Tuning a nanobody against a Clostridium perfringens RepL domain protein

The target, a plasmid replication protein RepL domain-containing protein from Clostridium perfringens (possibly one domain of it): MDKNIKLSREELHVINRNIKSVQMKFRAISVFEFIKCEIIKNNGILKMTIKDINDLYKDKYYKFSYSVMRRIIDELIKLNLIKVIICENKRAFCLGKYN

The starting nanobody: DVQLVESGGGLVQAGGSLRLSCAASGFIDPSDLVYWGRQAPGKGREWVSGILIEYDFIAYAKSVKGRFTISRDNAKNTLYLQMNNLKPEDTALYYCARWNMRGGEPDYWGQGTQVTVSS

Structure prediction before any mutation:
């Protein structure tokens, strides 16, 4: 099931205010939309590594190096747009406070 | 296939204004990122301003915020960059670009238009 997941105005504002680079703002929007969609498809908990996320992202969108994708995801975590949780003794991702 | 053609560059005195145009020859999907970049002599490329039409989301580099305004005219399939209160530091080759971040397509840009700001 594919959904056209959109970011809220609050989520866009958080990105715009707290990420300084114009390029990184747009990368964050795109990657967050993707991760948000994947979390929703998986009933709120995405059991994937950053490598798994990047592999899936490049199949659909654009190939980032692992280090670039990791930096983008770290920004999303820092801004509380996504959270890291422990699920079955492994790290997973869920949506943050703006959801 | 999309072709982007920049125009409107030139020589202007500090404090002056210019409006750059970026005409697209093909369809630009509202989910595409469209932006202006610049490259000064001997320096790397810098993102100046971009618009993601789907969200009406506009971002500016700190060095130009408050002086530059990005806008679009969908009927003409054209992106504009209004540049006010120009400074010698704004001297650069300005180019527009399109990136389909969601369709897996790479960055694409035109050949650019030169802006030179004299003191």
């Amino acid at each position: 099931m594919d959904k056209n997941i959109k970011l809220s105005r609050e989520e866009l504002h958080v990105i715009n205010r707290n990420i300084k680079s114009v390029q990184m703002k747009f990368r964050a929007i795109s990657v967050f939309e993707f991760i948000k969609c994947e979390i929703i498809k998986n009933n709120g908990i995405l059991k994937m590594t950053i490598k798994d996320i990047n592999d899936l992202y490049k199949d659909k969108y654009y190939k980032f190096s692992y280090s670039v994708m990791r930096r983008i995801i770290d920004e999303l975590i820092k801004l509380n747009l996504i959270k890291v949780i422990i699920c079955e003794n492994k790290r997973a991702f869920c949506l943050g406070k703006y959801n | 296939d999309v072709q982007l053609v920049e125009s409107g560059g030139g020589l202007v005195q500090a404090g002056g204004s210019l409006r750059l145009s970026c005409a697209a020859s093909g369809f630009i999907d509202p989910s595409d990122l469209v932006y202006w970049g610049r490259q000064a002599p001997g320096k790397g490329r810098e993102w100046v301003s971009g618009i993601l039409i789907e969200y009406d989301f506009i971002a500016y580099a700190k060095s130009v915020k408050g002086r530059f305004t990005i806008s679009r005219d969908n009927a003409k399939n054209t992106l504009y960059l209004q540049m006010n209160n120009l400074k010698p530091e704004d001297t650069a080759l300005y180019y527009c670009a399109r990136w389909n971040m969601r369709g897996g397509e790479p960055d694409y840009w035109g050949q650019g238009t030169q802006v030179t700001v004299s003191s």

The site on the target combines helical residues, including Leu12, Val22, Phe26, Ile29, Ser30 and Glu33, with loops carrying Lys6, Leu7, Tyr61, Tyr62 and Phe64. At the start, binder residues Leu33, Trp47, Leu52, Phe57 and Ala59 gather around target Phe26. The binder's CDR2 loop also reaches target Lys6 and Leu7, while CDR3 meets target Ser30, Glu33 and the aromatic loop. Numbering runs sequentially along each chain and follows no antibody scheme.

All structures and binding effects here are computed, and none has been tested experimentally. Each trial mutates the best design so far, called the parent, and is compared with it.

Trial 1. Met101→Ile and Asp107→Pro, both in CDR3, are together expected to enhance affinity. Ile101 rests against target Ser30 as the methionine did and adds a backbone hydrogen bond to it. Pro107 lies against target Tyr62, where the aspartate had no steady partner, and binder Trp99 now reaches target Phe26. Proline rings pair well with aromatic faces, but either mutation could account for the gain. Both are carried forward.

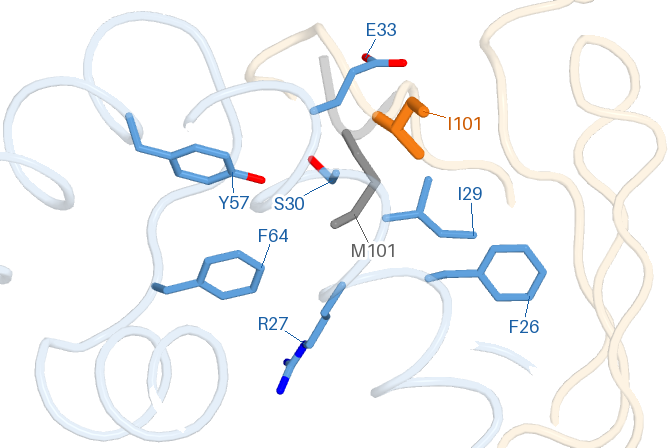
Met101→Ile near target Phe26, Ser30 and Glu33, with the old side chain in gray, the new one in orange and target residues in blue. Dashes in these pictures mark polar contacts in a single prediction; the discussion ignores those that don't recur across predictions.

Trial 2. Ala59→Ile in CDR2 with Arg102→Tyr in CDR3 is expected to hurt. Tyr102 gains neighbors, including target Met1 and Ser30, but replaces a salt bridge to target Glu33 with a hydrogen bond. Ile59 trades target Val22 for Asn16, and the binder shifts position. The lost charge pair or the extra bulk at 59 may outweigh the new contacts. The parent stays.

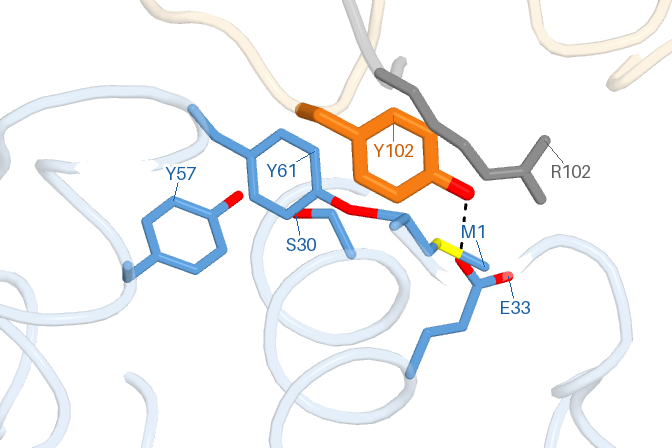
Arg102→Tyr with target Met1, Ser30, Glu33, Tyr57 and Tyr61, the old binder overlaid on the new pose.

Trial 3. Leu33→Phe in CDR1 and Gly50→Lys in CDR2 are expected to reduce affinity sharply, and both are dropped. In the parent, Leu33 leans on target Phe26, and Gly50 just grazes target Val22 and Phe26. The mutant cannot be placed reliably, so its contacts are unknown. A larger ring and a long, charged side chain could each crowd this hydrophobic patch.

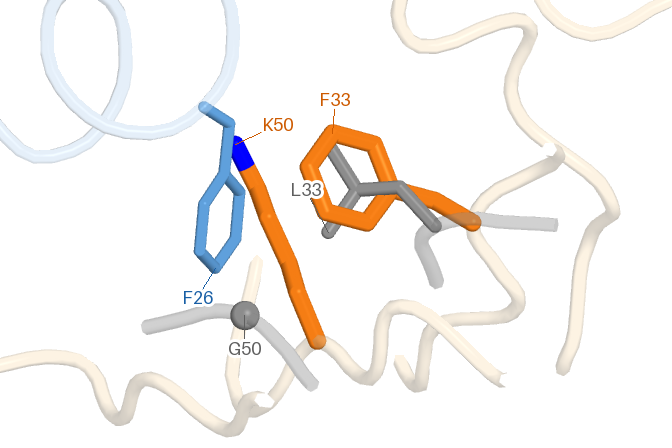
Gly50→Lys and Leu33→Phe with target Phe26.

Trial 4. Pro107→Glu is expected to leave affinity about the same. The glutamate only brushes target Tyr62, which suggests that the proline's closer fit against that ring contributes little. The parent keeps Pro107.

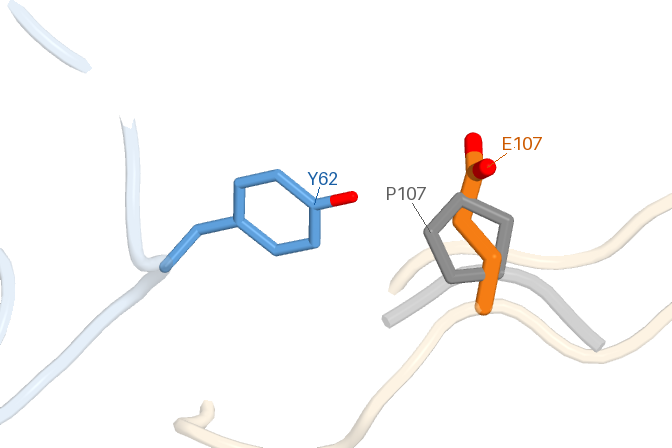
Pro107→Glu beside target Tyr62.

Trial 5. With Asn100→Asp and Ile101→Leu in CDR3, the expected result is reduced affinity. Position 100 has no steady target contact either way. Leu101 still touches target Ser30 but lacks the backbone hydrogen bond, and binder Trp99 loses target Phe26 and Ser30. Isoleucine branches close to the backbone and may hold the loop in a better shape, though the new charge at 100 could also matter. Neither mutation is kept.

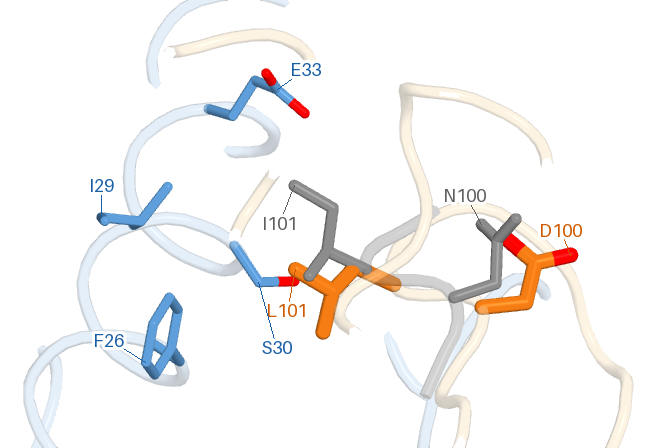
Ile101→Leu and Asn100→Asp with target Phe26, Ile29, Ser30 and Glu33.

Trial 6. Phe57→Tyr in CDR2 plus Gly104→Val in CDR3 is expected to hurt. The new tyrosine retains target Leu12, Asn16, Phe26 and Ile29 and adds a hydrogen bond to Asn16, but loses target Lys25. Val104, like the glycine, hardly meets the target, while binder Trp99 loses target Phe26 and Ser30. A hydroxyl in such greasy surroundings may cost more in lost water contacts than its hydrogen bond repays. The parent is unchanged.

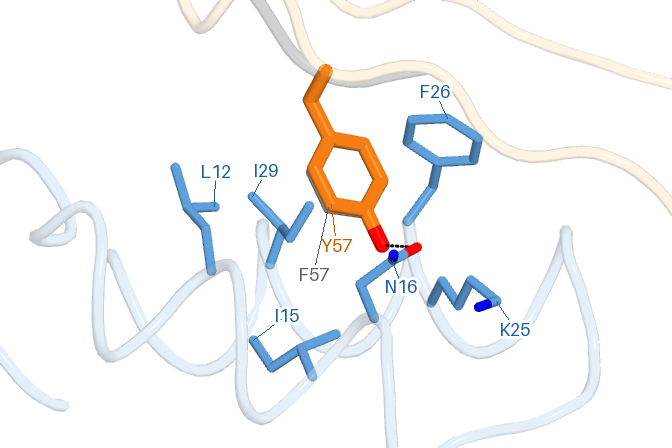
Phe57→Tyr among target Leu12, Ile15, Asn16, Lys25, Phe26 and Ile29.

Trial 7. Ala59→His is expected to reduce affinity. The alanine fits against target Val22 and Phe26, whereas the histidine leaves both for target Lys25. The binder moves, breaking the salt bridge from its Glu54 to target Lys6 and separating its Tyr55 from target Ile29. Isoleucine here also came with a shift, so the space probably suits a small side chain. Ala59 stays.

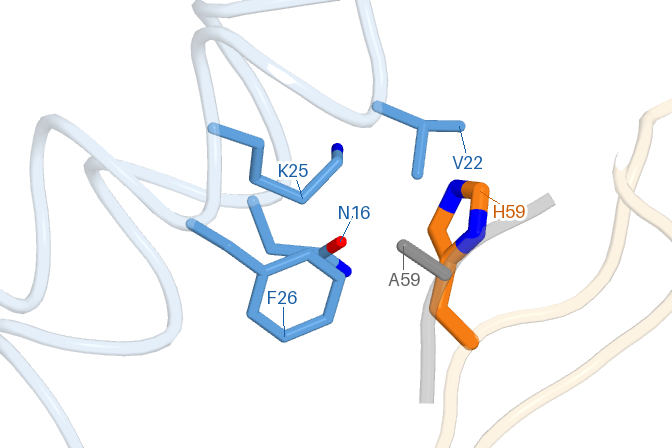
Ala59→His with target Asn16, Val22, Lys25 and Phe26.

Trial 8. Gly104→Val alone is expected to neither help nor hurt, and is not adopted. Both residues merely skim target Tyr61 and Tyr62. Binder Phe57 loses target Lys25 and binder Trp99 loses target Tyr62, apparently at little cost. This points to Phe57→Tyr as the likelier source of harm in trial 6.

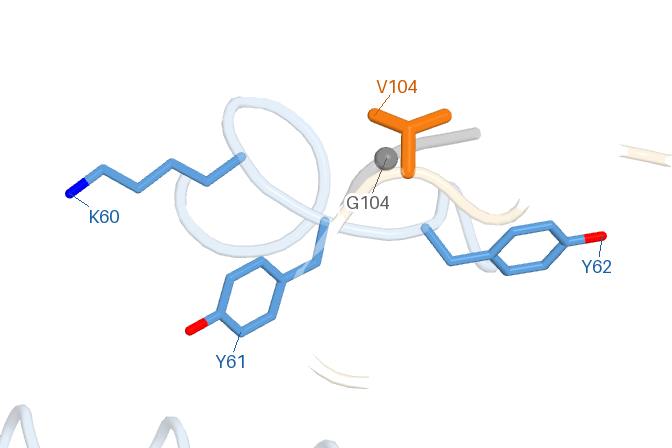
Gly104→Val near target Lys60, Tyr61 and Tyr62.

Trial 9. The CDR3 pair Arg102→Gly and Gly103→Ala is expected to hurt. Removing the arginine side chain takes away its salt bridge to target Glu33 and its close contact with target Tyr61. Position 103 stays at the fringe of the interface, and binder Trp99 loses target Phe26 and Ser30. As in trial 2, the missing salt bridge is a plausible cause, though it is not isolated. The parent stands.

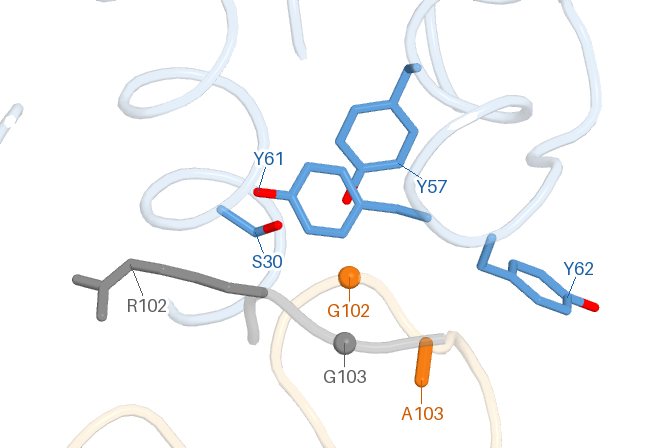
Arg102→Gly and Gly103→Ala with target Ser30, Tyr57, Tyr61 and Tyr62, the old binder overlaid on the new pose.

Trial 10. Gly50→Trp and Phe57→Gln, both in CDR2, are expected to reduce affinity greatly and are discarded. No trustworthy model of the complex emerges, so only the parent offers clues. Glutamine removes a ring that covers target Leu12, Phe26 and Ile29, while tryptophan may be too large for the gap beside target Val22 and Phe26.

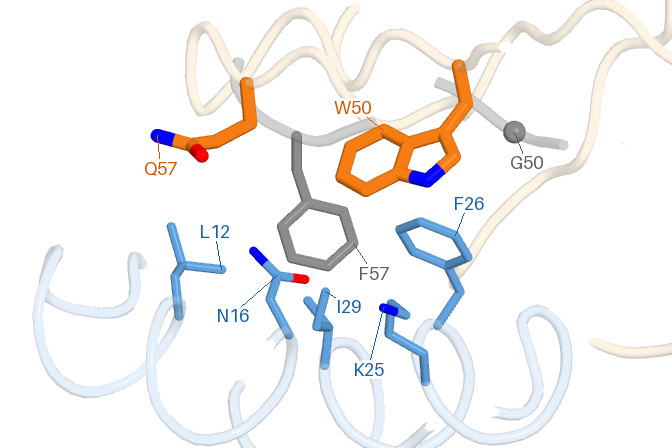
Phe57→Gln and Gly50→Trp with target Leu12, Asn16, Lys25, Phe26 and Ile29.

Trial 11. Gly50→Leu and Ile51→Val in CDR2 are expected to hurt. Leu50 meets target Lys25, and Val51 gives up a faint contact with target Phe26. The binder settles differently, with its Trp47 losing target Gln23 and Phe26 and its Glu54 losing the salt bridge to target Lys6. Every replacement of Gly50 so far accompanies a loss, suggesting a lack of room, although each comes with a second mutation. The parent is retained.

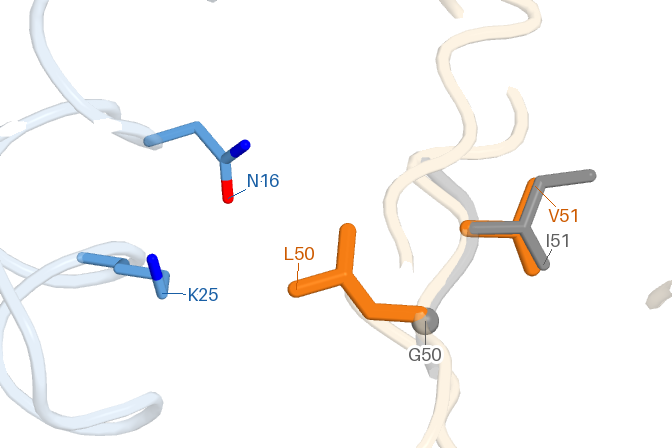
Gly50→Leu and Ile51→Val with target Asn16 and Lys25, the old binder overlaid on the new pose.

Trial 12. Leu33→Val and Gly104→Arg are expected to help. The smaller Val33 still touches target Phe26. Arg104 extends where glycine could not, lying along target Lys60 and Tyr61 and hydrogen bonding to the backbone of target Asp59. In CDR2, binder Leu52 gains target Ile29, binder Ala59 gains target Lys25, and binder Ile58 forms a backbone hydrogen bond to target Asn16. The benefit may come from closer seating on the helical surface, the new loop contacts, or both. This becomes the parent.

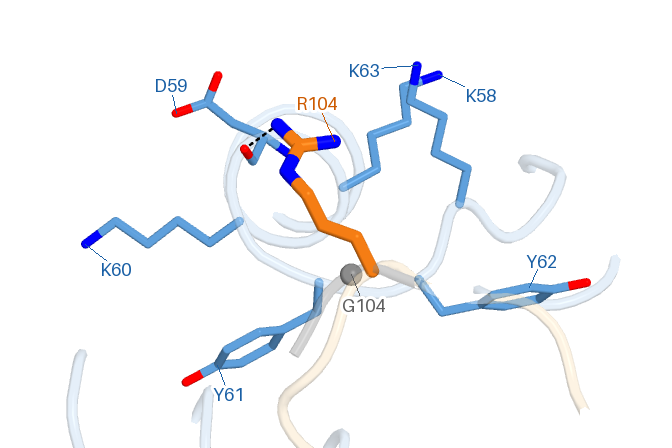
Gly104→Arg beside the target stretch from Lys58 to Lys63.

Trial 13. Val33→Tyr with Ile101→Asp is expected to hurt badly, and neither is kept. In the parent these positions touch target Phe26 and Ser30 respectively, but the mutant's placement is too uncertain to read. Tyrosine may crowd target Phe26, as suspected for phenylalanine in trial 3, and aspartate may be repelled by nearby target Glu33.

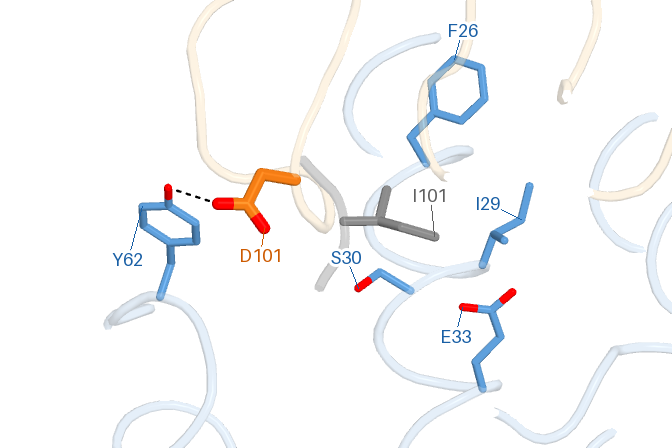
Ile101→Asp with target Phe26, Ile29, Ser30, Glu33 and Tyr62.

Trial 14. Ile53→Glu in CDR2 is expected to enhance affinity. Neither residue has a steady contact with the target. The only new feature is that binder Glu54 sits close to target Glu33, a normally unfavorable pairing, so the contacts do not explain the gain. Glu53 is carried forward.

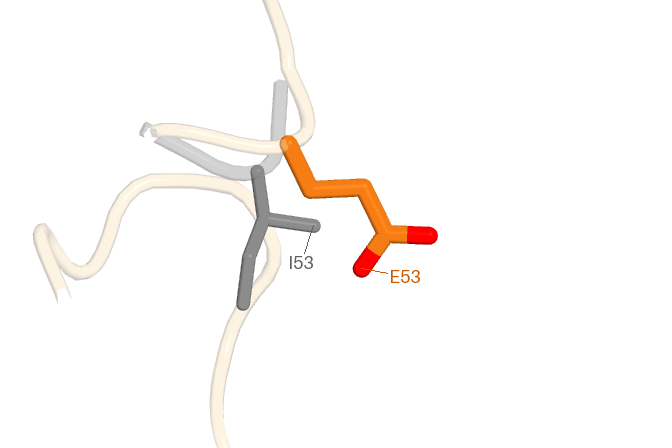
Ile53→Glu, with no target residue close enough to be drawn.

Trial 15. Reduced affinity is expected from Arg102→Glu. The side chain still lies against target Tyr61, but the salt bridge to target Glu33 becomes an encounter between two negative charges, and binder Trp99 loses target Ser30. This single mutation gives the clearest sign that positive charge matters here, in line with trials 2 and 9. Arg102 stays.

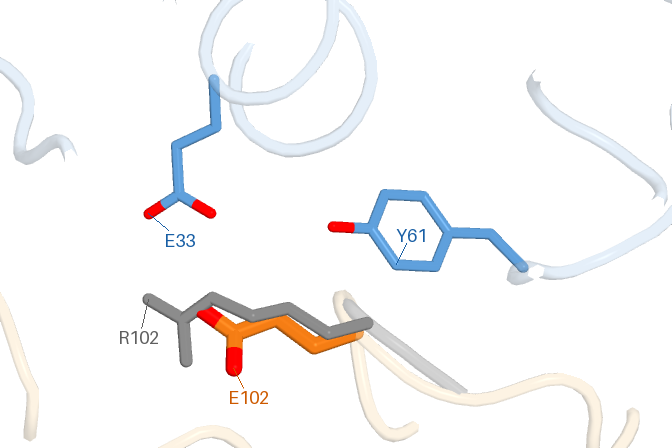
Arg102→Glu with target Glu33 and Tyr61.

Trial 16. Pro107→Glu, now tried on the newer parent, is expected to make little difference. Proline's contact with target Tyr62 gives way to glancing contacts with target Gln23 and Tyr62. As in trial 4, the position seems tolerant, and the parent is kept.

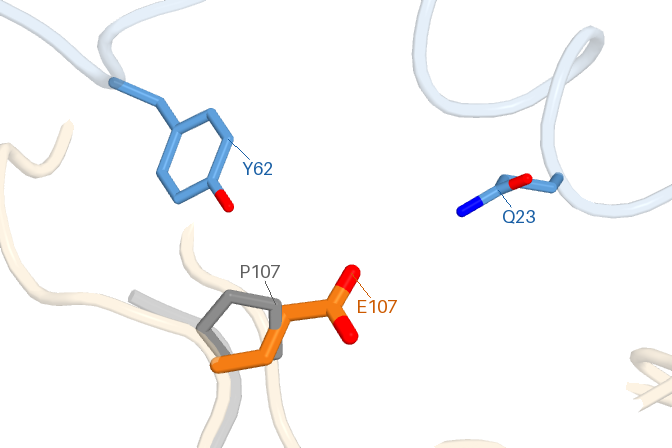
Pro107→Glu with target Gln23 and Tyr62.

Trial 17. Arg104→Phe leaves expected affinity about level, so Arg104 remains. The phenylalanine lies along target Asp59, Lys60 and Tyr61. It gives up the hydrogen bond to the Asp59 backbone but also removes a positive charge near target Lys63. These effects may cancel, or the position may simply matter little.

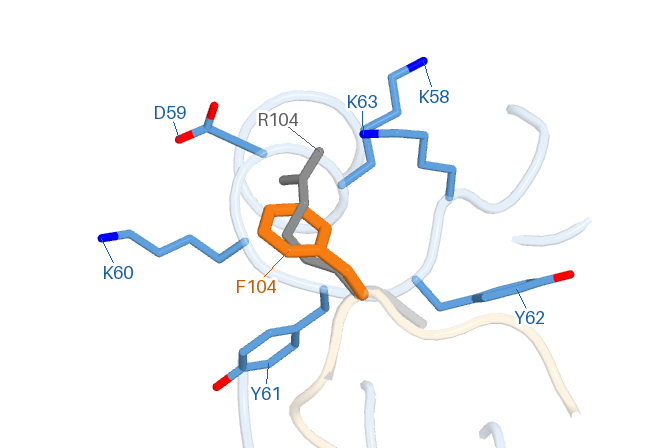
Arg104→Phe beside the target stretch from Lys58 to Lys63.

The best design is the one from trial 14, which carries Leu33→Val, Ile53→Glu, Met101→Ile, Gly104→Arg and Asp107→Pro. Its interface is modeled with confidence, and it is expected to bind far better than the starting nanobody.

The final sequence: DVQLVESGGGLVQAGGSLRLSCAASGFIDPSDVVYWGRQAPGKGREWVSGILEEYDFIAYAKSVKGRFTISRDNAKNTLYLQMNNLKPEDTALYYCARWNIRGREPPYWGQGTQVTVSS

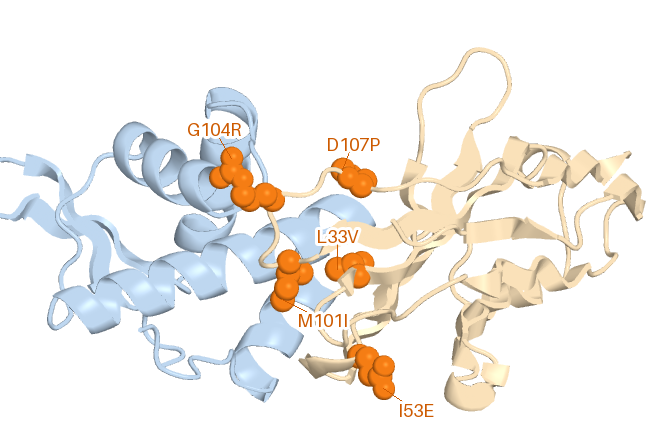
The final complex, with the target in pale blue, the binder in pale orange and the side chains that differ from the start as orange spheres.

The predictions favor a binder that wraps target Phe26 in a close-fitting hydrophobic surface, supplied here by Val33, Trp47, Leu52, Phe57, Ala59 and Trp99. Within and beside that surface they favor a modest aliphatic side chain at binder position 33, glycine at 50, phenylalanine at 57 and alanine at 59. Target Glu33 is best met by a positive Arg102, alongside a hydrogen bond from binder Tyr55, while binder Glu54 pairs with target Lys6 and binder Ile101 sits on target Ser30. Binder Trp47, Glu54, Tyr55 and Trp99 are never mutated, so their roles rest on modeled contacts alone. Binder positions 104 and 107 allow more variety, and glutamate is favored at 53 for no evident reason.

The predictions argue against losing or reversing the charge at binder position 102 and against added bulk at 59. On the less direct evidence of paired mutations, they also disfavor aromatic rings at 33, large side chains at 50, more polar residues at 57, and leucine or aspartate at 101.